Side-chain variants of a minibinder against a TetR family regulator

The site on this TetR family transcriptional regulator from Thermaceae posed a mixed chemical problem. Its helices presented tryptophan, methionine and leucine side chains beside several arginines, so a partner had to cover nonpolar surface while leaving charged groups solvated or paired.

Target sequence: MVTTTRDRILEEAAKLFTEKGYEATSVQDLAQALGLSKAALYHHFGSKEEILYEISLLALKGLVAAGEKALEVADPKEALRRFMEAHARYFEENYPFFVTMLQGIKSLSPENRLKTIALRDRHEENLRAILRRGVEQGVFREVDVALAGRAVLSMLNWMIRWFRPDGPMRAEEVARAYHDLILRGLERGSA

Starting minibinder, 93 residues: SERKMSREEVENYLDELANLLINLFKGSEKLKYIFKEYGGLTDDIKKDLFLEEEKNFEDVLDNLDDYGEHESPDVIYFYAMFKAMYTVFVVES

Computed backbone of the complex, before any changes:
Amino acid sequence: MVTTTRDRILEEAAKLFTEKGYEATSVQDLAQALGLSKAALYHHFGSKEEILYEISLLALKGLVAAGEKALEVADPKEALRRFMEAHARYFEENYPFFVTMLQGIKSLSPENRLKTIALRDRHEENLRAILRRGVEQGVFREVDVALAGRAVLSMLNWMIRWFRPDGPMRAEEVARAYHDLILRGLERGSA
Amino acid sequence: SERKMSREEVENYLDELANLLINLFKGSEKLKYIFKEYGGLTDDIKKDLFLEEEKNFEDVLDNLDDYGEHESPDVIYFYAMFKAMYTVFVVES
């Protein structure tokens, strides 16, 4: 796989933003970490905010793509599992990008924030579609699919606060545990 | 599609979501194991995490005009998740 200078900048920026925070990380900090001049860095990105925006877009596009594959699964219980595992796997595999995206949304310009929100809405709607299909098929009991979808995403996204890549569990294992609990709340006959 | 939530709507949504999560988590030994024993989360960072999530939620409530419908839900979701985890696994209620 070929790694471009642009890719190197984004990767290092995501790491520093995750470690120090977006606002606390200067363009000079990035240039120093990369062994680049500020001019060389600005050749690739016009601002620190543009770097944040590109990291956010890459993280969200990959997340949406990973979750969309679950829509191909006919069984709603299996589709939900695949969606949750794909989300968690993507988070673990792309940790600095994902954390930067979630923590950086307040720092995006209003225009760029709206574009990232559109992708987040698509990811959430894909999850809602799985839940809605389960309700329509009688596999899941009647539920507010918007609220249920947001609960699922809350559980998955909050992993940024506690998940350790060097810990004893893979993110997919955590997602399976969450899925087991969610199913107990969704299946017909549950209380 | 950019409808502003009222303060009351935000608080009610938080309560509804937090209660849903509390009910899902209650009694789950697997999640208790994950959060308290393997995540490294529960005891050694809970105060800092509580203060951070509470601060983020207060910022949303104080600045609702600055947040669209889609932006404030994330902060609400994180705080609801924290309230549920804290209630079930730290307070042990």
């Amino acid at each position: 796989m070929v790694t471009t200078t642009r890719d190197r900048i984004l990767e290092e920026a995501a790491k520093l933003f995750t470690e120090k925070g977006y606002e606390a990380t200067s363009v000079q900090d990035l240039a120093q970490a990369l062994g680049l001049s500020k001019a060389a860095l600005y050749h690739h990105f016009g601002s620190k905010e543009e770097i944040l925006y590109e990291i956010s877009l890459l993280a969200l596009k990959g997340l949406v793509a990973a979750g969309e594959k679950a829509l191909e699964v006919a069984d709603p219980k299996e589709a939900l599992r695949r969606f949750m595992e794909a989300h968690a796997r993507y988070f673990e595999e792309n940790y600095p990008f994902f954390v930067t995206m979630l923590q950086g949304i307040k720092s995006l310009s209003p225009e760029n924030r709206l574009k990232t929100i559109a992708l987040r809405d698509r990811h959430e709607e894909n999850l809602r579609a799985i839940l809605r299909r389960g309700v329509e098929q009688g596999v899941f009991r009647e539920v507010d699919v918007a609220l249920a979808g947001r609960a699922v995403l809350s559980m998955l996204n909050w992993m940024i606060r506690w998940f350790r890549p060097d810990g004893p569990m893979r993110a997919e294992e955590v997602a399976r545990a969450y899925h087991d609990l969610i199913l107990r709340g969704l299946e017909r006959g549950s209380a | 599609s950019e409808r502003k939530m009222s303060r009351e709507e935000v608080e009610n949504y938080l309560d509804e979501l937090a209660n849903l999560l509390i009910n899902l988590f209650k009694g789950s030994e697997k999640l208790k194991y994950i959060f308290k024993e393997y995540g490294g989360l529960t005891d050694d960072i809970k105060k800092d995490l509580f203060l951070e999530e509470e601060k983020n939620f207060e910022d949303v409530l104080d600045n609702l005009d600055d947040y669209g419908e889609h932006e404030s839900p994330d902060v609400i979701y994180f705080y609801a998740m924290f309230k549920a985890m804290y209630t079930v696994f730290v307070v042990e209620s």

All structures and binding effects described here were computed, and none was measured. Each mutant was made from, and compared with, the best design so far, termed the incumbent. Residues cited with numbers above 100 belong to the target, and all others to the binder.

1. The predicted change in binding for L24Q+G39W+E53R was a large decrease. In the incumbent, E53 formed a salt bridge with R161, L24 grazed L181, I182 and G185, and G39 lay just within reach of R164. The mutant could not be placed reliably. Repulsion between R53 and R161 was one plausible cause, but the mutations were not separated.

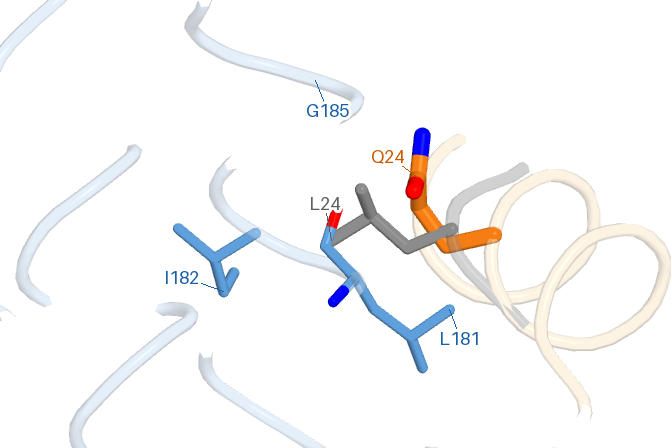
L24Q overlaid on the incumbent's pose near target L181, I182 and G185, with the old side chain gray, the new one orange and target residues blue. Here and below, any dashes link polar atoms that lie close in one sampled model; the description keeps to bonds found in a majority of the models.

2. There was reason to expect that F35V weakened binding. F35, in the binder's second helix, had rested against W162 and Y178, and the mutant had no dependable binding mode. Valine was probably too short to replace a ring between these aromatic residues.

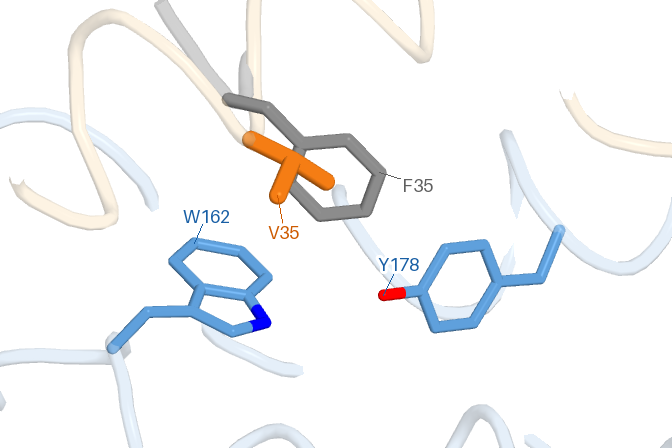
F35V with target W162 and Y178.

3. F25Y gave a much worse predicted binder, and the starting design remained the incumbent. F25, in the first helix, had packed against M155 and L181. The added hydroxyl may have been costly to bury there, although the mutant's placement was too uncertain to show this.

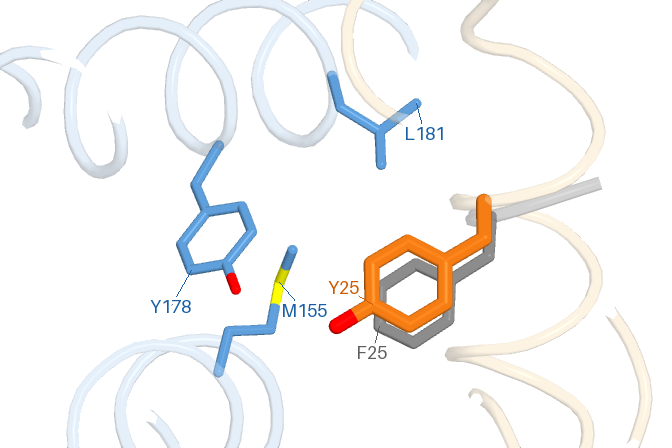
F25Y with target M155, Y178 and L181.

4. With M85V, the binder was expected to bind far more tightly, and this mutant became the incumbent. Both side chains met W158 from the fourth helix, while Y13 lost its contact with L147. The contacts did not explain the gain; a compact, less flexible side chain may simply have fitted the indole better.

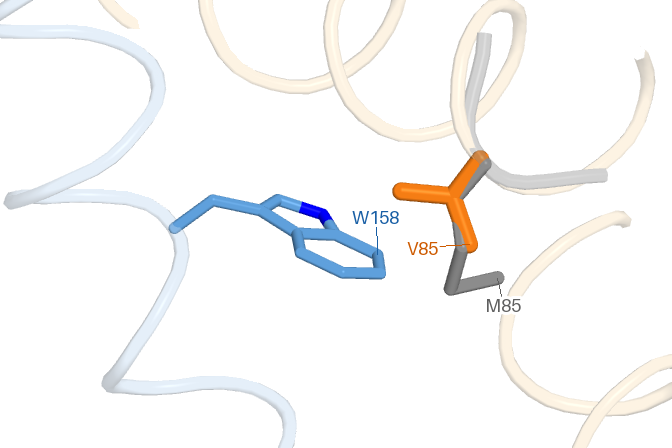
M85V beside target W158.

5. For L24Q+E71D+D74E, computed binding fell sharply. Previously L24 had touched I182, E71 had lain against I117, and D74 had paired with R120. No trustworthy complex emerged for the mutant. Both acidic substitutions preserved charge, which cast some suspicion on the polar glutamine beside I182 without isolating it.

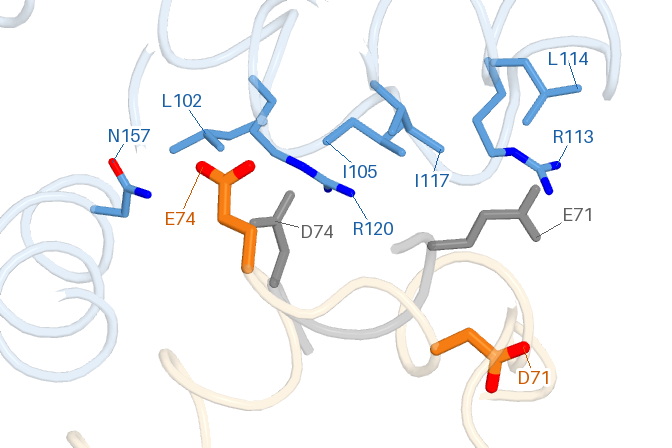
D74E and E71D overlaid on the incumbent's pose, with target residues including R113, I117 and R120.

6. L49D+F78A was expected to make binding neither stronger nor weaker, and was not retained. L49 had contacted W158 and R161, whereas D49 had no stable partner. F78 had spanned N157, W158, I160 and R161, whereas A78 only brushed W158. E53 also lost a hydrogen bond to W158. New packing of L41 against W158 may have compensated, but the tolerance was largely unexplained.

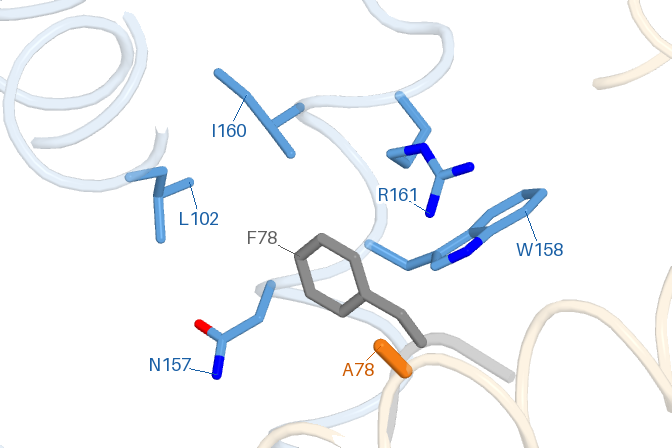
F78A with target L102, N157, W158, I160 and R161.

7. V85L yielded a far poorer binder in the model. Leucine still reached W158, but L49 lost contact with R161 and E53 lost its hydrogen bond to W158. Together with the methionine result, this suggested that side chains longer than valine fitted poorly here, and V85 was kept.

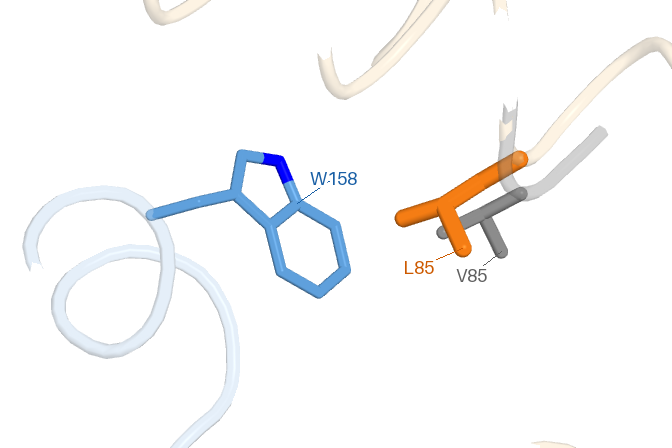
V85L beside target W158.

8. With G39A+F82G, much tighter binding was predicted, and both mutations were carried forward. A39 packed against W162, which glycine had scarcely reached. G82 gave up most of the phenylalanine's contact with W158, and M81 gained contact with S154. The added methyl group, relief of crowding near W158, or both could have been responsible.

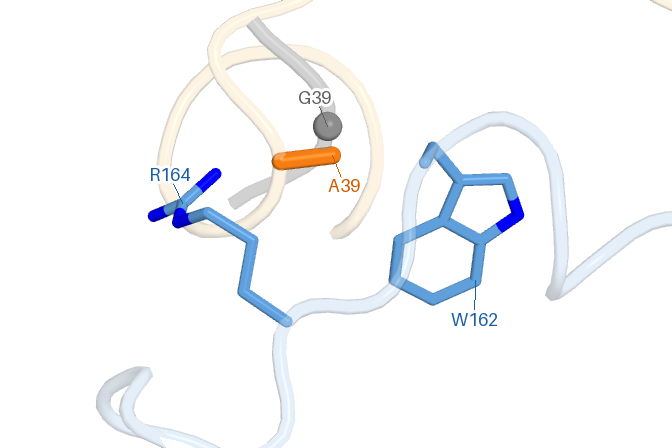
G39A with target W162 and R164.

9. The modelled effect of L24K+F78Y was a large loss of binding. L24 had packed against I182 and made a backbone hydrogen bond to R184, while F78 had covered N157, W158, I160 and R161. The mutant's orientation was unresolved. Each mutation brought a polar group into a packed position, so either could have incurred a desolvation cost.

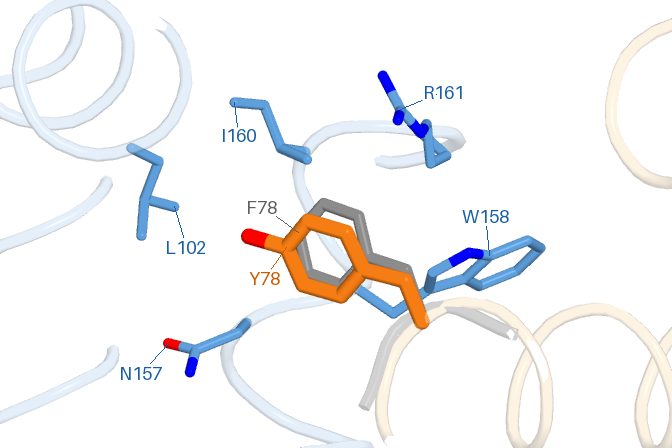
F78Y with target L102, N157, W158, I160 and R161.

10. There were grounds to expect weaker binding from S28F+I34V. The loop residue S28 had only skimmed L181, whereas F28 lay against D180, L181 and R184. V34 kept the isoleucine's contact with M169 but lost W162, and L24 shifted from I182 to L181. The new ring may have disturbed neighbouring packing, though its effect was not isolated.

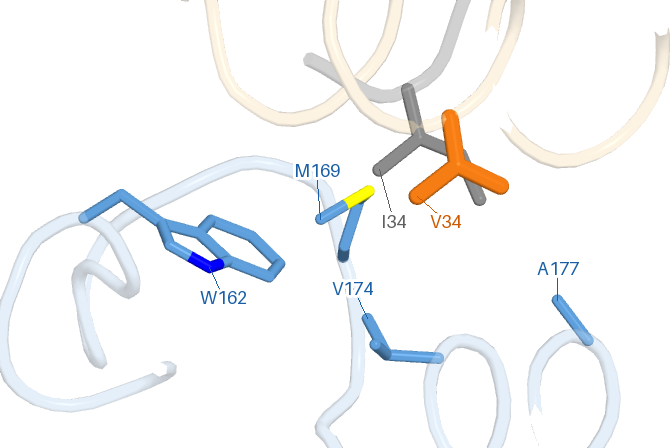
I34V with target W162, M169, V174 and A177.

11. F25Y+I34L produced a worse predicted binder. In this background Y25 retained the contacts with M155 and L181, so tyrosine could be accommodated. L34 kept M169 but exchanged W162 for V174. Elsewhere, K30 gained a salt bridge to D180 and Y77 lost contact with L153. Hydroxyl burial and reduced coverage of W162 were both possible costs.

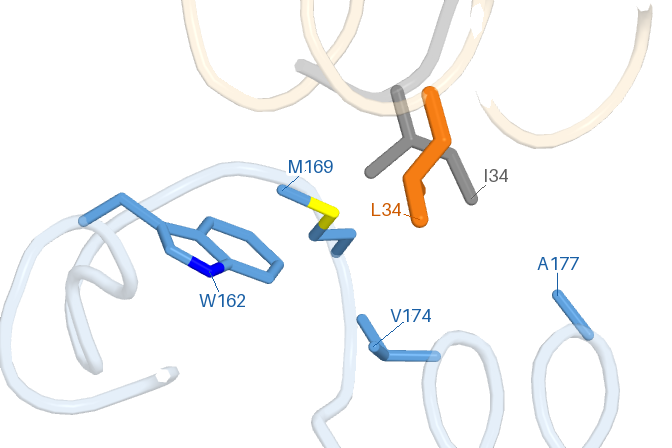
I34L with target W162, M169, V174 and A177.

12. With L20F, the binder was expected to bind about as tightly as before, and leucine was kept. Phenylalanine preserved contacts with L147 and A151 and added A148 and I182, while L24 gained M155 and L181. Broader nonpolar contact thus brought no evident benefit.

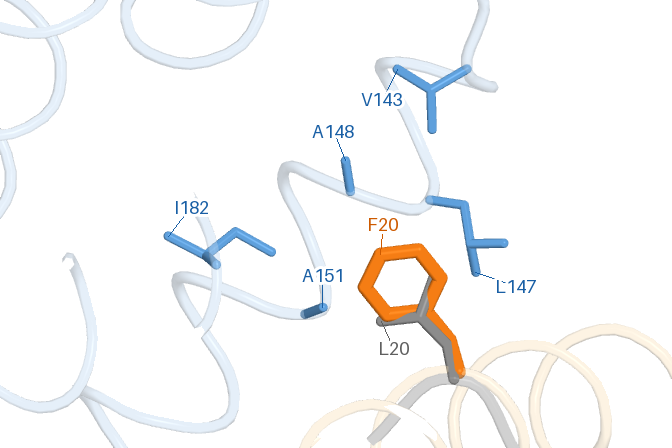
L20F with target V143, L147, A148, A151 and I182.

13. The computed change in binding for Y38V was negligible, leaving the incumbent in place. Valine, like tyrosine, rested on the target loop residues P168 and M169, although Y13 lost its hydrogen bond to R150. The aromatic ring appeared dispensable for covering this loop.

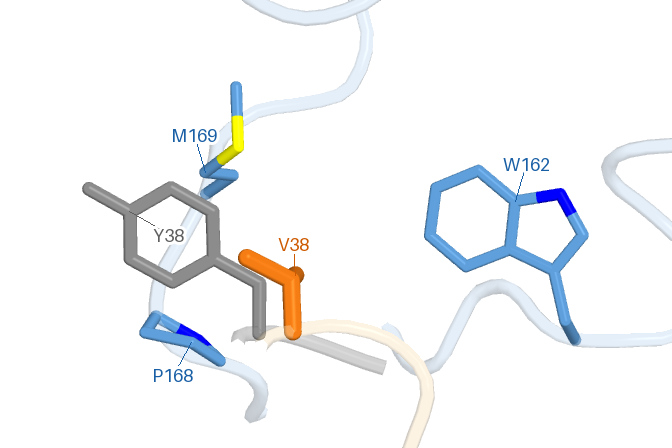
Y38V with target W162, P168 and M169.

14. There was little reason to expect L17T to alter binding, and it was not adopted. Leucine had packed against L147, R150 and A151. Threonine kept only R150 but hydrogen-bonded to it, and E16 gained a salt bridge to the same arginine. Polar interactions apparently offset the lost packing.

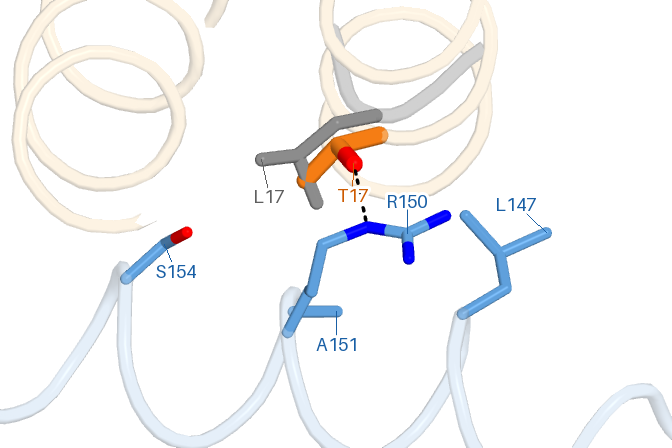
L17T with target L147, R150, A151 and S154.

15. K30T gave a predicted binder comparable to the incumbent, which stood. Lysine had leaned on A177, and the shorter threonine hardly reached it. That contact probably contributed little.

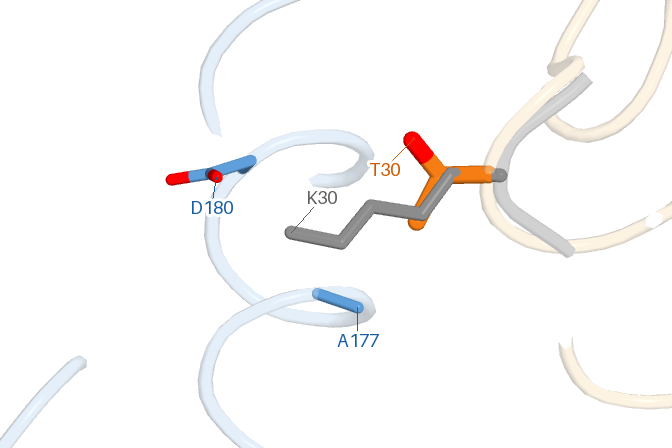
K30T with target A177 and D180.

16. With I34V+D74E, expected affinity was essentially unchanged, and neither mutation was kept. Here V34 held both W162 and M169. E74 maintained the salt bridge to R120 and reached L102, while S72 gained a hydrogen bond to R120. This tolerance hinted that the accompanying mutations had mattered more in mutants 5 and 10.

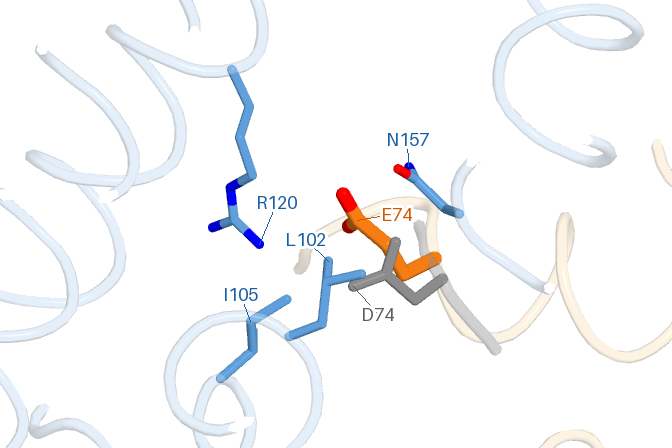
D74E with target L102, I105, R120 and N157.

17. The predicted change in binding for Y38V+P73L+Y77A was an increase, making this the incumbent. V38 retained P168 and M169. P73 had had marginal contact with R120, whereas L73 packed against R150. A77 kept S154 but lost the tyrosine's contacts with R150 and L153 and its hydrogen bond to E124. Elsewhere, E2 gained I117, and L24 gained M155 and L181. Because Y38V alone had been neutral, the gain probably involved the fourth-helix pair, perhaps through leucine replacing tyrosine along the aliphatic part of R150.

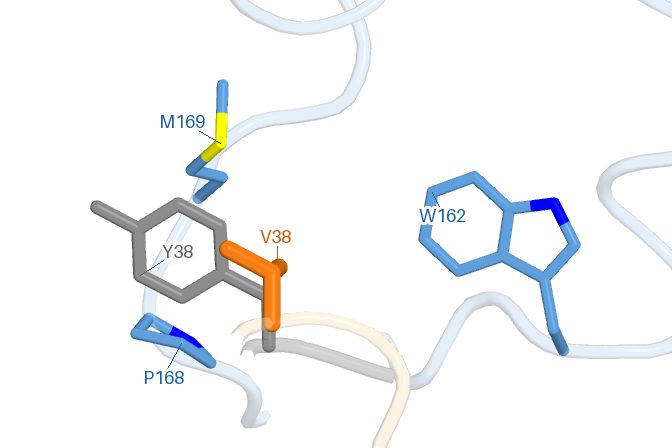
Y38V shown against target W162, P168 and M169.

The best design overall carried Y38V+G39A+P73L+Y77A+F82G+M85V. It was predicted to bind far better than the start, and its interface was modelled with confidence.

Final sequence: SERKMSREEVENYLDELANLLINLFKGSEKLKYIFKEVAGLTDDIKKDLFLEEEKNFEDVLDNLDDYGEHESLDVIAFYAMGKAVYTVFVVES

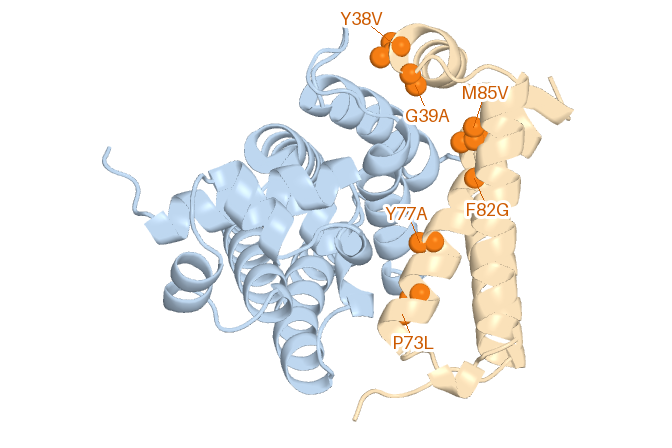
The final complex, with the target pale blue, the binder pale orange and side chains that differ from the start as orange spheres.

Overall, the predictions favored a closely fitted nonpolar core. Binder L21, L24, F25 and L31 covered the target patch formed by M155, Y178, L181 and I182. I34, F35, A39 and L41 surrounded W162, while L49, F78, M81 and V85 met W158. Single mutations supported phenylalanine at 25 and 35, and valine over methionine or leucine at 85. Alanine at 39 with glycine at 82, and leucine at 73 with alanine at 77, were favored only as parts of combinations. Around this core, acidic side chains at binder positions 2, 53 and 74 paired with target R113, R161 and R120, respectively, although their separate contributions were not established. Positions 17, 20, 30 and 38 tolerated the alternatives tried.

The predictions disfavored a hydroxyl at 25, a short side chain at 35 and extra length at 85. With less certainty, since other mutations were present, they also argued against polar or charged residues at 24, charge reversal at 53, bulk at 28 or 39, and changes at 34 that gave up W162. In these models, fit around the target's tryptophans appeared to matter more than added contact surface.